# Mutating an antibody Fv against glycine cleavage system H protein

The target was the glycine cleavage system H protein of Chlorobium phaeobacteroides, a small lipoyl carrier that shuttles intermediates during glycine breakdown.

Target sequence: MNFPDDLRYTSDHEWVKVLDDGKVRVGITDFAQSELGDIVFVETKPVGTVLKQQDIFGTVEAVKTVADLFAPVTGKINAVNDALDAAEIVNSSPYDEGWMIEIIVDDPEQVNALMTVQEYKKTVGE

Starting Fv: VH: QVQLVQSGAEVKKPGASVKVSCKASGYTDTNNLIHWVRQAPGQGLEWMGYIDLQRGVAKYNEKFRGKATMTSDTSASTAYMELSSLRSDDTAVYYCARNKHLTAYLVYWGQGTTVTVSS VL: DIVMTQSPSTLSASVGDRVTITCKASQDIGDDLAWYQQKPGKAPKLLISDATSLQSGVPSRFSGSGSGTEFTLTISSLQPDDFATYFCQQEYEMPLTFGQGTKLEIK

Folding the sequences together gives this model.
């Protein structure tokens, strides 16, 4: 299982990649996609949605269950990945092609408070 | 800690309906799904479906479509299952359960509600 | 629907015995298999997820093995608290389906 060192993580199994200009990208970890199995549908809230940390920003539907997606930080949705119509990219490329939303972050300290890769690995038993 | 508390036992005549409740309380994980599982006397377990407490959207096992109706009251953290047109073979214990996040393994279970249908 | 078939239906054993319960799936389900314990008048209790992963608080004498279509629950040294009915469940796809159960009785 792969856990990139340059990402931040949540206890809800989202990853956060810091971009330029106060933006972050968000997706689900390799652990989360492996637990869900085959993903058939991803739904997110639209561009312009204002999120508080821990708000639901979308859902993932797998063949065996449905899981909510939680905002890792407070901010506004700047972009949604149009490629998610092919939901299997979340299984095959969770950290790259399978990104889900981009957030303009209100408080950068929320990003700094997220889990490091070492903390996240401990949470999932790795 | 998560607890699921169900409504009490019910005795009904054929043709009646019954509504079973399941109140969730305690530590809340990131999962809003409440599953319903039935167990007829001396029989195994049958998955009936689930409801998303947050959205009120249900997914049914086709075997129970038209028999069971699942609803929710999000503000009360309560799921409901109504069984219609009861027959004697609807006599069973009905459990609610919550799955482990990201999976369909049923980790937390209610105590069960016995529904008895007899003429 | 994926059919889960357990064997045996009833198993008589003594305290200290090693017991094995088998579950077969009608198709390849990978490791998407759970084991539950149920005592009379009680709700089922999850013992094992993902075919082999012991749940917190479950004694280490319980173990699971298998993948694909055949799975085994083993109790290495049977204790009085272990006399119960055991169910397997596939979580590969909906509808979720259970085995018919194995009743473990004291000899």
């Amino acid at each position: 299982m792969n856990f990139p060192d340059d990402l931040r993580y949540t206890s809800d199994h989202e990853w956060v990649k810091v971009l330029d200009d106060g933006k972050v990208r968000v997706g689900i970890t390799d652990f989360a996609q492996s637990e869900l199995g085959d993903i058939v549908f991803v739904e997110t809230k639209p561009v312009g949605t204002v999120l508080k940390q821990q708000d639901i920003f979308g859902t993932v539907e797998a063949v065996k269950t449905v899981a909510d997606l939680f905002a890792p930080v407070t901010g506004k949705i700047n972009a949604v990945n149009d490629a998610l119509d092919a939901a299997e990219i979340v299984n095959s490329s969770p950290y790259d092609e399978g990104w889900m939303i981009e957030i303009i972050v209100d408080d950068p300290e929320q990003v700094n408070a997220l889990m490091t890769v070492q903390e996240y690995k401990k949470t999932v038993g790795e | 800690q998560v607890q699921l508390v169900q409504s009490g036992a019910e005795v009904k005549k054929p043709g009646a309906s019954v509504k079973v409740s399941c109140k969730a309380s305690g530590y809340t994980d990131t999962n809003n799904l409440i599953h319903w599982v039935r167990q007829a006397p001396g029989q195994g377990l049958e998955w009936m479906g689930y409801i998303d407490l947050q959205r009120g959207v249900a997914k049914y096992n086709e075997k129970f479509r038209g028999k069971a109706t699942m609803t929710s009251d999000t503000s009360a953290s309560t799921a409901y299952m109504e069984l219609s047109s009861l027959r004697s073979d609807d006599t069973a214990v009905y459990y609610c359960a919550r799955n482990k996040h990201l999976t369909a393994y049923l980790v937390y279970w209610g105590q069960g509600t016995t529904v008895t249908v007899s003429s | 629907d994926i059919v889960m078939t357990q064997s045996p239906s009833t198993l008589s054993a003594s305290v200290g015995d090693r017991v094995t319960i088998t579950c077969k799936a009608s198709q390849d389900i990978g490791d998407d298999l759970a084991w539950y314990q149920q005592k009379p008048g009680k709700a089922p209790k999850l013992l094992i997820s993902d075919a082999t992963s012991l749940q917190s608080g479950v004694p280490s004498r319980f173990s699971g093995s298998g993948s694909g279509t055949e799975f085994t629950l083993t109790i290495s040294s049977l204790q009085p608290d272990d006399f119960a009915t055991y169910f397997c469940q596939q979580e590969y796809e909906m509808p979720l389906t259970f085995g018919q159960g194995t009743k473990l009785e004291i000899k």

The site centered on the target's stretch from Val63 to Phe70, mostly strand, together with Asp12, His13 and the helical residues Ala32, Glu35 and Leu36. Below, binder residues are marked HC (heavy chain) or LC (light chain), and unmarked residues belong to the target. Numbering is sequential along each chain and follows no antibody scheme. All complexes were modeled and all binding outcomes were predicted, not measured. Each mutant was made from the baseline, meaning the best design up to that point.

## 1. HC Val57→Thr

HC Val57, in CDR-H2, had no steady contact with the target. With threonine there, predicted binding stayed about level, and the starting design remained the baseline. Threonine made no steady contact either, which probably explains why its hydroxyl mattered little. A salt bridge appeared between HC Arg55 and Glu43 without evident benefit.

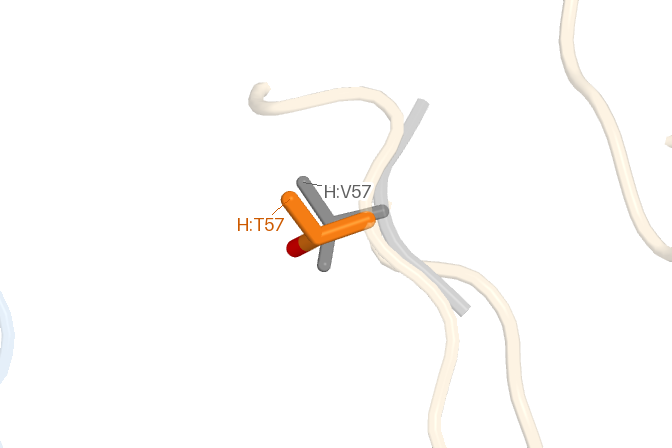
HC Val57→Thr, with the old side chain in gray and the new in orange; target residues, blue in close-ups, were too distant to draw. Only one of the repeated predictions is pictured each time, with dashes for its possible hydrogen bonds; the text follows the consensus of the predictions, so the two can differ.

## 2. LC Met94→Val

LC Met94, in CDR-L3, rested against Lys64 and shared a backbone hydrogen bond with Val63. The valine mutant was predicted to bind slightly better and became the baseline. Valine still touched Lys64, although the hydrogen bond was absent from this model. No added contact explained the gain, but a compact, β-branched side chain may have steadied the loop.

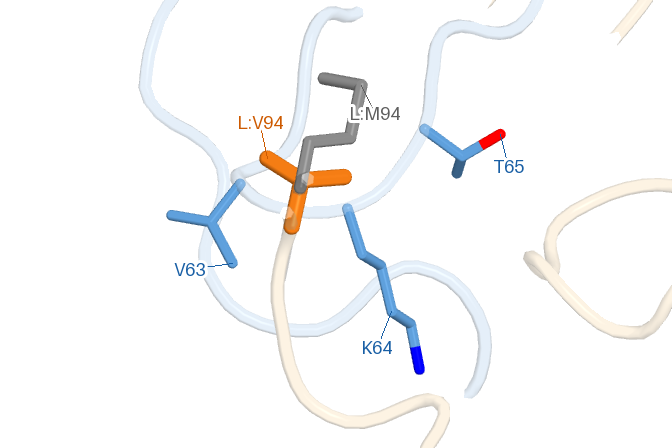
LC Met94→Val beside target Val63, Lys64 and Thr65.

## 3. HC Gln54→Glu

HC Gln54, in CDR-H2, made no lasting contact with the target. The glutamate mutant was expected to bind about as well as the baseline and was not kept. The new carboxylate found no partner. Elsewhere, the HC Leu33 contact with Val66 and the LC Asp32 salt bridge to Lys64 disappeared, at no apparent cost.

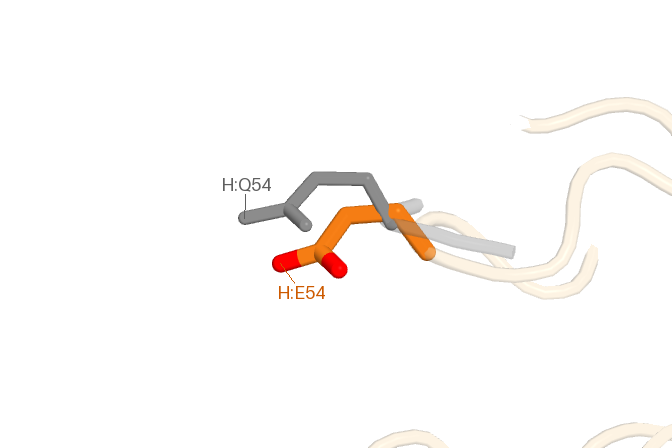
HC Gln54→Glu, with no target residue near enough to draw.

## 4. HC Leu102→Arg

HC Leu102, in CDR-H3, nestled among His13, Ala32, Glu35 and Leu36. When arginine replaced it, predicted binding weakened greatly, so leucine stayed. The mutant could not be placed on the target with confidence, leaving its contacts unknown. A long, charged side chain probably fitted poorly where leucine had covered largely nonpolar surface.

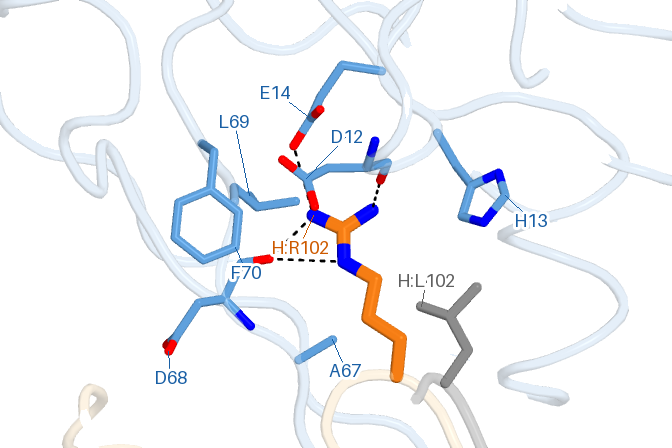
HC Leu102→Arg, drawn with target residues including His13, Glu14, Asp68 and Phe70.

## 5. LC Glu91→Asp

LC Glu91, in CDR-L3, lay against Lys64 and formed a salt bridge with it. When aspartate was introduced, the modeled complex was weaker, and the baseline stood.

Aspartate kept both interactions and added a backbone hydrogen bond to Lys64, while HC Leu102 gained one with Leu36. However, HC Asp29 now sat near the like-charged Asp12. That repulsion may have contributed, but the contacts did not clearly explain the loss.

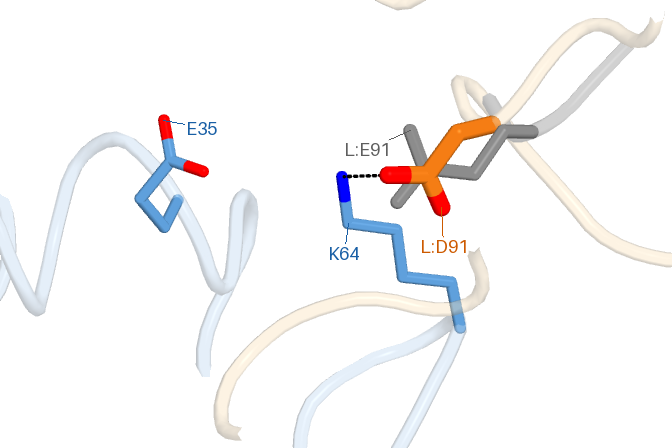
LC Glu91→Asp with target Glu35 and Lys64.

## 6. LC Asp32→Glu

LC Asp32, in CDR-L1, also formed a salt bridge with Lys64. Once glutamate was in the sequence, computed affinity was essentially unchanged, and aspartate was retained. The longer acid preserved the bridge, suggesting that either length could reach the lysine. Contacts of HC Thr30 with Phe70 and HC Leu33 with Val66 were lost.

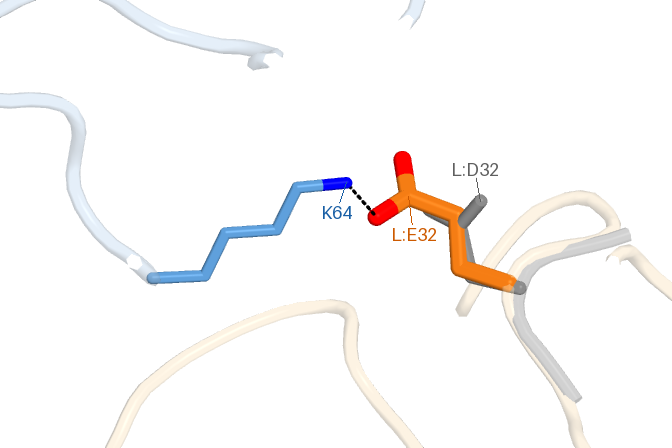
LC Asp32→Glu next to target Lys64.

## 7. HC Leu33→Ile

HC Leu33, in CDR-H1, leaned on Val66. With isoleucine, predicted binding dropped, and the mutation was discarded. Isoleucine only grazed Val66, and new contacts from HC Tyr50 to Thr65 and HC Arg55 to Glu61 did not compensate.

Branching closer to the backbone may have suited this spot less well. Lost packing alone was an incomplete explanation, since mutants 3 and 6 gave up the Val66 contact without penalty.

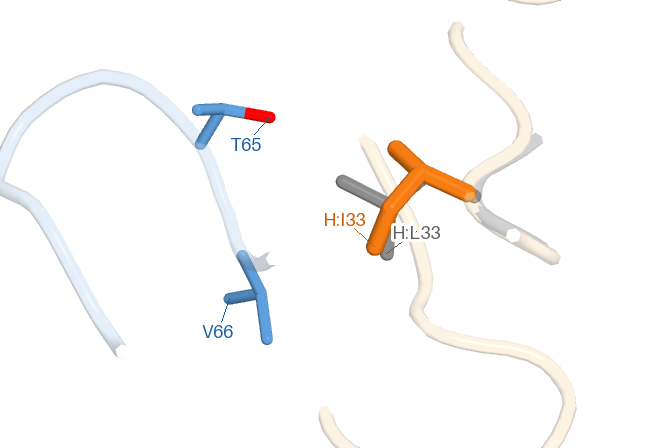
HC Leu33→Ile with target Thr65 and Val66.

## 8. LC Val94→Glu

LC Val94 sat against Lys64 in the baseline. The glutamate mutant was predicted to bind worse, so valine stayed. Glutamate touched Lys64 and made the backbone hydrogen bond with Val63, but formed no salt bridge. It may have paid for shedding water without gaining an ion pair.

Elsewhere, HC Asn31 gained a hydrogen bond to the Val66 backbone and LC Glu93 met Val63. HC Leu33 lost Val66, and HC Thr103 lost its backbone hydrogen bond to Thr65.

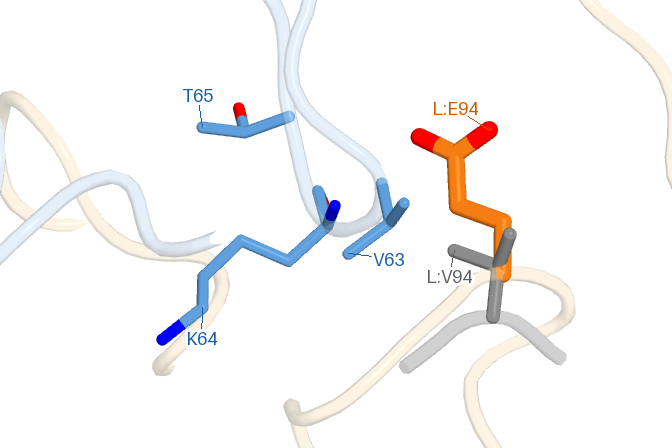
LC Val94→Glu beside target Val63, Lys64 and Thr65.

## 9. HC His101→Tyr

HC His101, in CDR-H3, only brushed Asp12 and His13. The tyrosine mutant was expected to bind more tightly than the baseline and replaced it. Tyrosine packed against Asp12, His13 and Phe70 and hydrogen-bonded to the backbone of Asp68. Its larger ring probably filled space that histidine had left open, while carrying a hydroxyl within reach of the target's main chain.

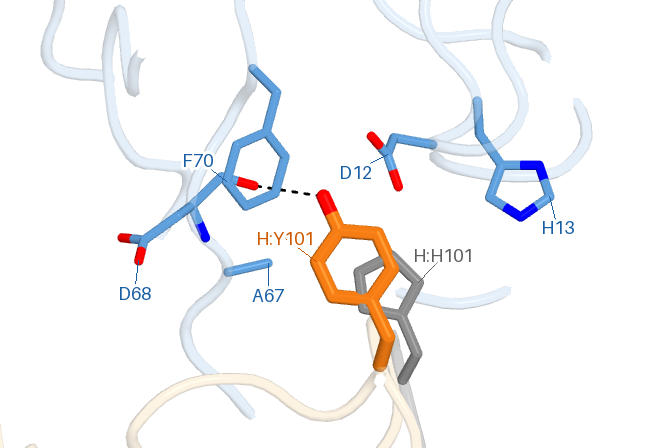
HC His101→Tyr with target Asp12, His13, Asp68 and Phe70.

## 10. HC Tyr101→Pro

HC Tyr101 touched Asp12, His13 and Phe70 and bonded to the Asp68 backbone. When proline took its place, predicted binding weakened, and tyrosine was kept. Proline made no steady contact, presumably because it lacked both reach and a hydrogen-bond donor.

Hydrogen bonds from HC Asn32 to Asp68 and LC Glu91 to Lys64 also vanished. HC Thr30 picked up contacts with Ile56 and Asp68, while HC Asp29 came close to the like charge of Asp68.

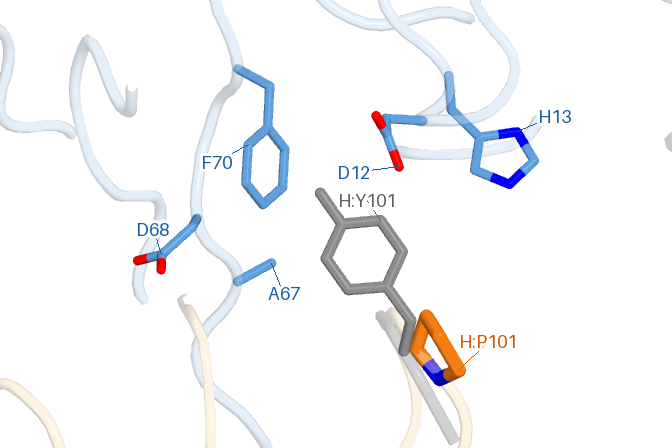
HC Tyr101→Pro with target Asp12, His13, Asp68 and Phe70.

## 11. LC Glu91→Tyr

In this baseline, LC Glu91 engaged Lys64 through packing, a salt bridge and a backbone hydrogen bond. With tyrosine introduced, the modeled complex was about as tight, and glutamate stayed.

Tyrosine hardly reached Lys64, and HC Thr103 lost its bond to Thr65. Gains elsewhere may have offset this: HC Ala104 met Lys64, LC Glu93 met Val63, and HC Leu102 formed a backbone hydrogen bond with Leu36. The salt bridge at this position thus appeared dispensable.

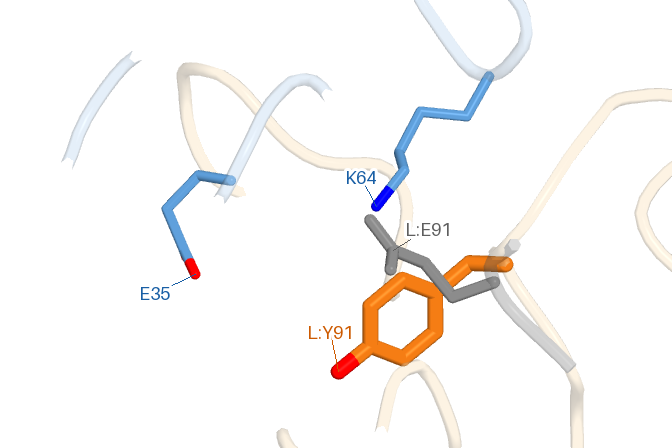
LC Glu91→Tyr with target Glu35 and Lys64.

## 12. HC Gln54→Leu

HC Gln54 still had no steady partner on the target. Once leucine was in place, computed affinity was slightly higher, and this mutant became the baseline. Leucine made glancing contact with Ile56 and Asp68. A little nonpolar surface near Ile56 may have supplied what neither glutamine nor glutamate offered.

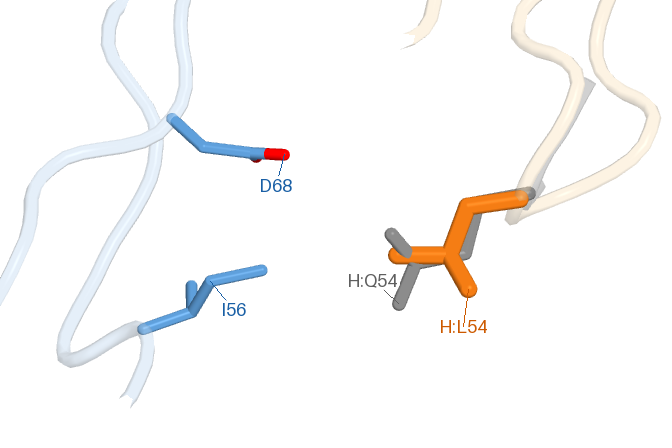
HC Gln54→Leu near target Ile56 and Asp68.

## 13. LC Val94→Leu

LC Val94 now both touched Lys64 and shared a backbone hydrogen bond with Val63. With leucine, predicted binding dropped, and valine was retained. Leucine kept the Lys64 contact but not the hydrogen bond. HC Thr103 also lost Glu35, while HC Asp29 met Phe70. Like methionine and glutamate, leucine lacks a β-branch, which may have mattered for the shape of the loop.

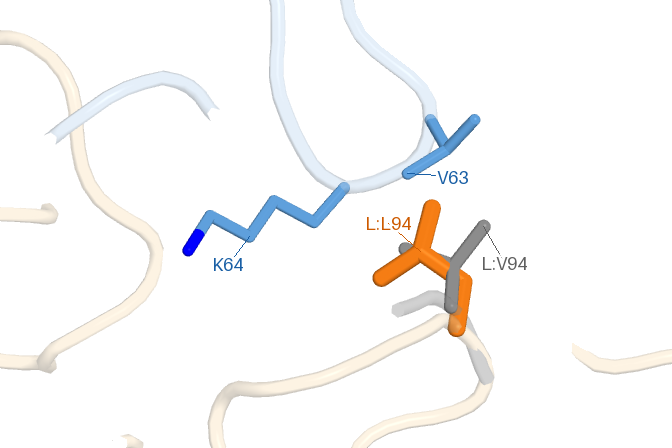
LC Val94→Leu beside target Val63 and Lys64.

## 14. LC Val94→Ile

LC Val94, with the same contacts to Val63 and Lys64, was next changed to isoleucine. Predicted binding was roughly equivalent, and the baseline stood.

Like leucine, isoleucine touched Lys64 while the Val63 bond and the HC Thr103 contact with Glu35 were lost, so those losses could not by themselves explain leucine's result. A preference for β-branching fitted every residue tried here, although a new salt bridge from HC Lys59 to Glu61 may also have helped.

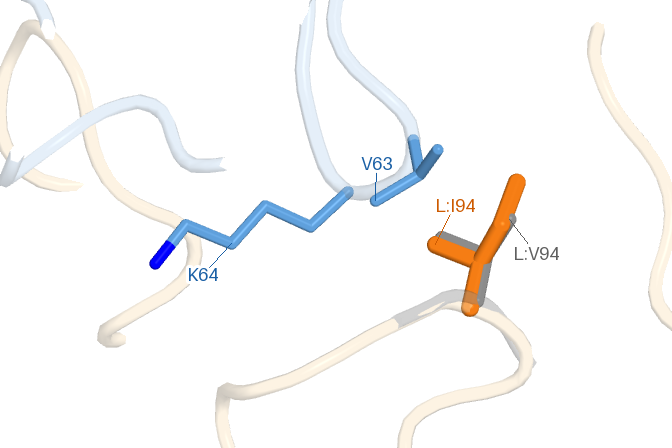
LC Val94→Ile beside target Val63 and Lys64.

## 15. HC Tyr101→Leu

HC Tyr101 still lay against Asp12, His13 and Phe70 and bonded to the Asp68 backbone. The leucine mutant was expected to bind less tightly than the baseline and was not kept. Leucine held none of those contacts. Hydrophobicity alone seemed insufficient without tyrosine's length, flat ring or hydroxyl.

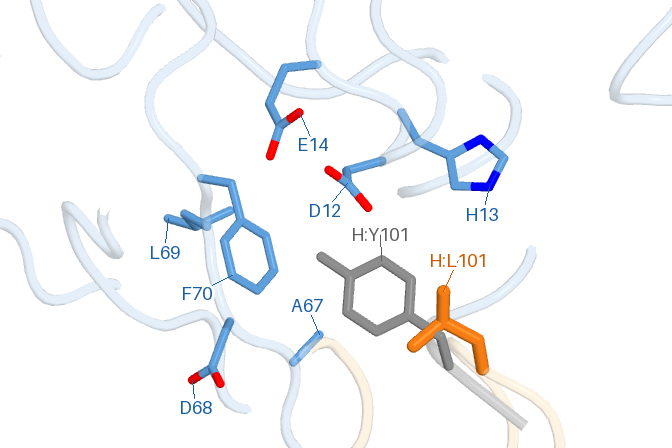
HC Tyr101→Leu with target residues including Asp12, His13, Asp68 and Phe70.

## The final design

The best design was LC Met94→Val + HC His101→Tyr + HC Gln54→Leu. It was predicted to bind far better than the starting Fv, and its interface was modeled with confidence.

Final Fv: VH: QVQLVQSGAEVKKPGASVKVSCKASGYTDTNNLIHWVRQAPGQGLEWMGYIDLLRGVAKYNEKFRGKATMTSDTSASTAYMELSSLRSDDTAVYYCARNKYLTAYLVYWGQGTTVTVSS VL: DIVMTQSPSTLSASVGDRVTITCKASQDIGDDLAWYQQKPGKAPKLLISDATSLQSGVPSRFSGSGSGTEFTLTISSLQPDDFATYFCQQEYEVPLTFGQGTKLEIK

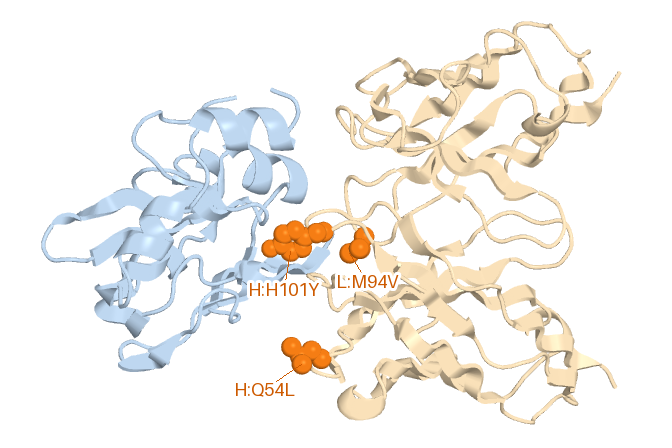
The final complex, with the target in pale blue, the binder in pale orange and the mutated side chains as orange spheres.

## What the predictions favored

The predictions favored an interface anchored by CDR-H3, with tyrosine at HC 101 reaching Asp12, His13, Phe70 and the Asp68 backbone, and leucine at HC 102 between His13 and the helix. Leucine was preferred to isoleucine at HC 33, against Val66. Smaller gains came from β-branched valine at LC 94, where isoleucine did about as well, and from nonpolar leucine at HC 54.

Around this core, HC Asn32 and HC Arg55 paired with Asp68, HC Thr30 touched Phe70, and HC Thr103 contacted Glu35 and Thr65, though none of these binder positions was mutated. Acids at LC 32 and LC 91 met Lys64, with glutamate tolerated at the first and tyrosine at the second.

The predictions most strongly disfavored arginine at HC 102. They also argued against proline or leucine at HC 101, aspartate at LC 91, and glutamate or leucine at LC 94. Among the mutations tried, the favored ones refined shape and packing, and none that added a charge improved predicted binding.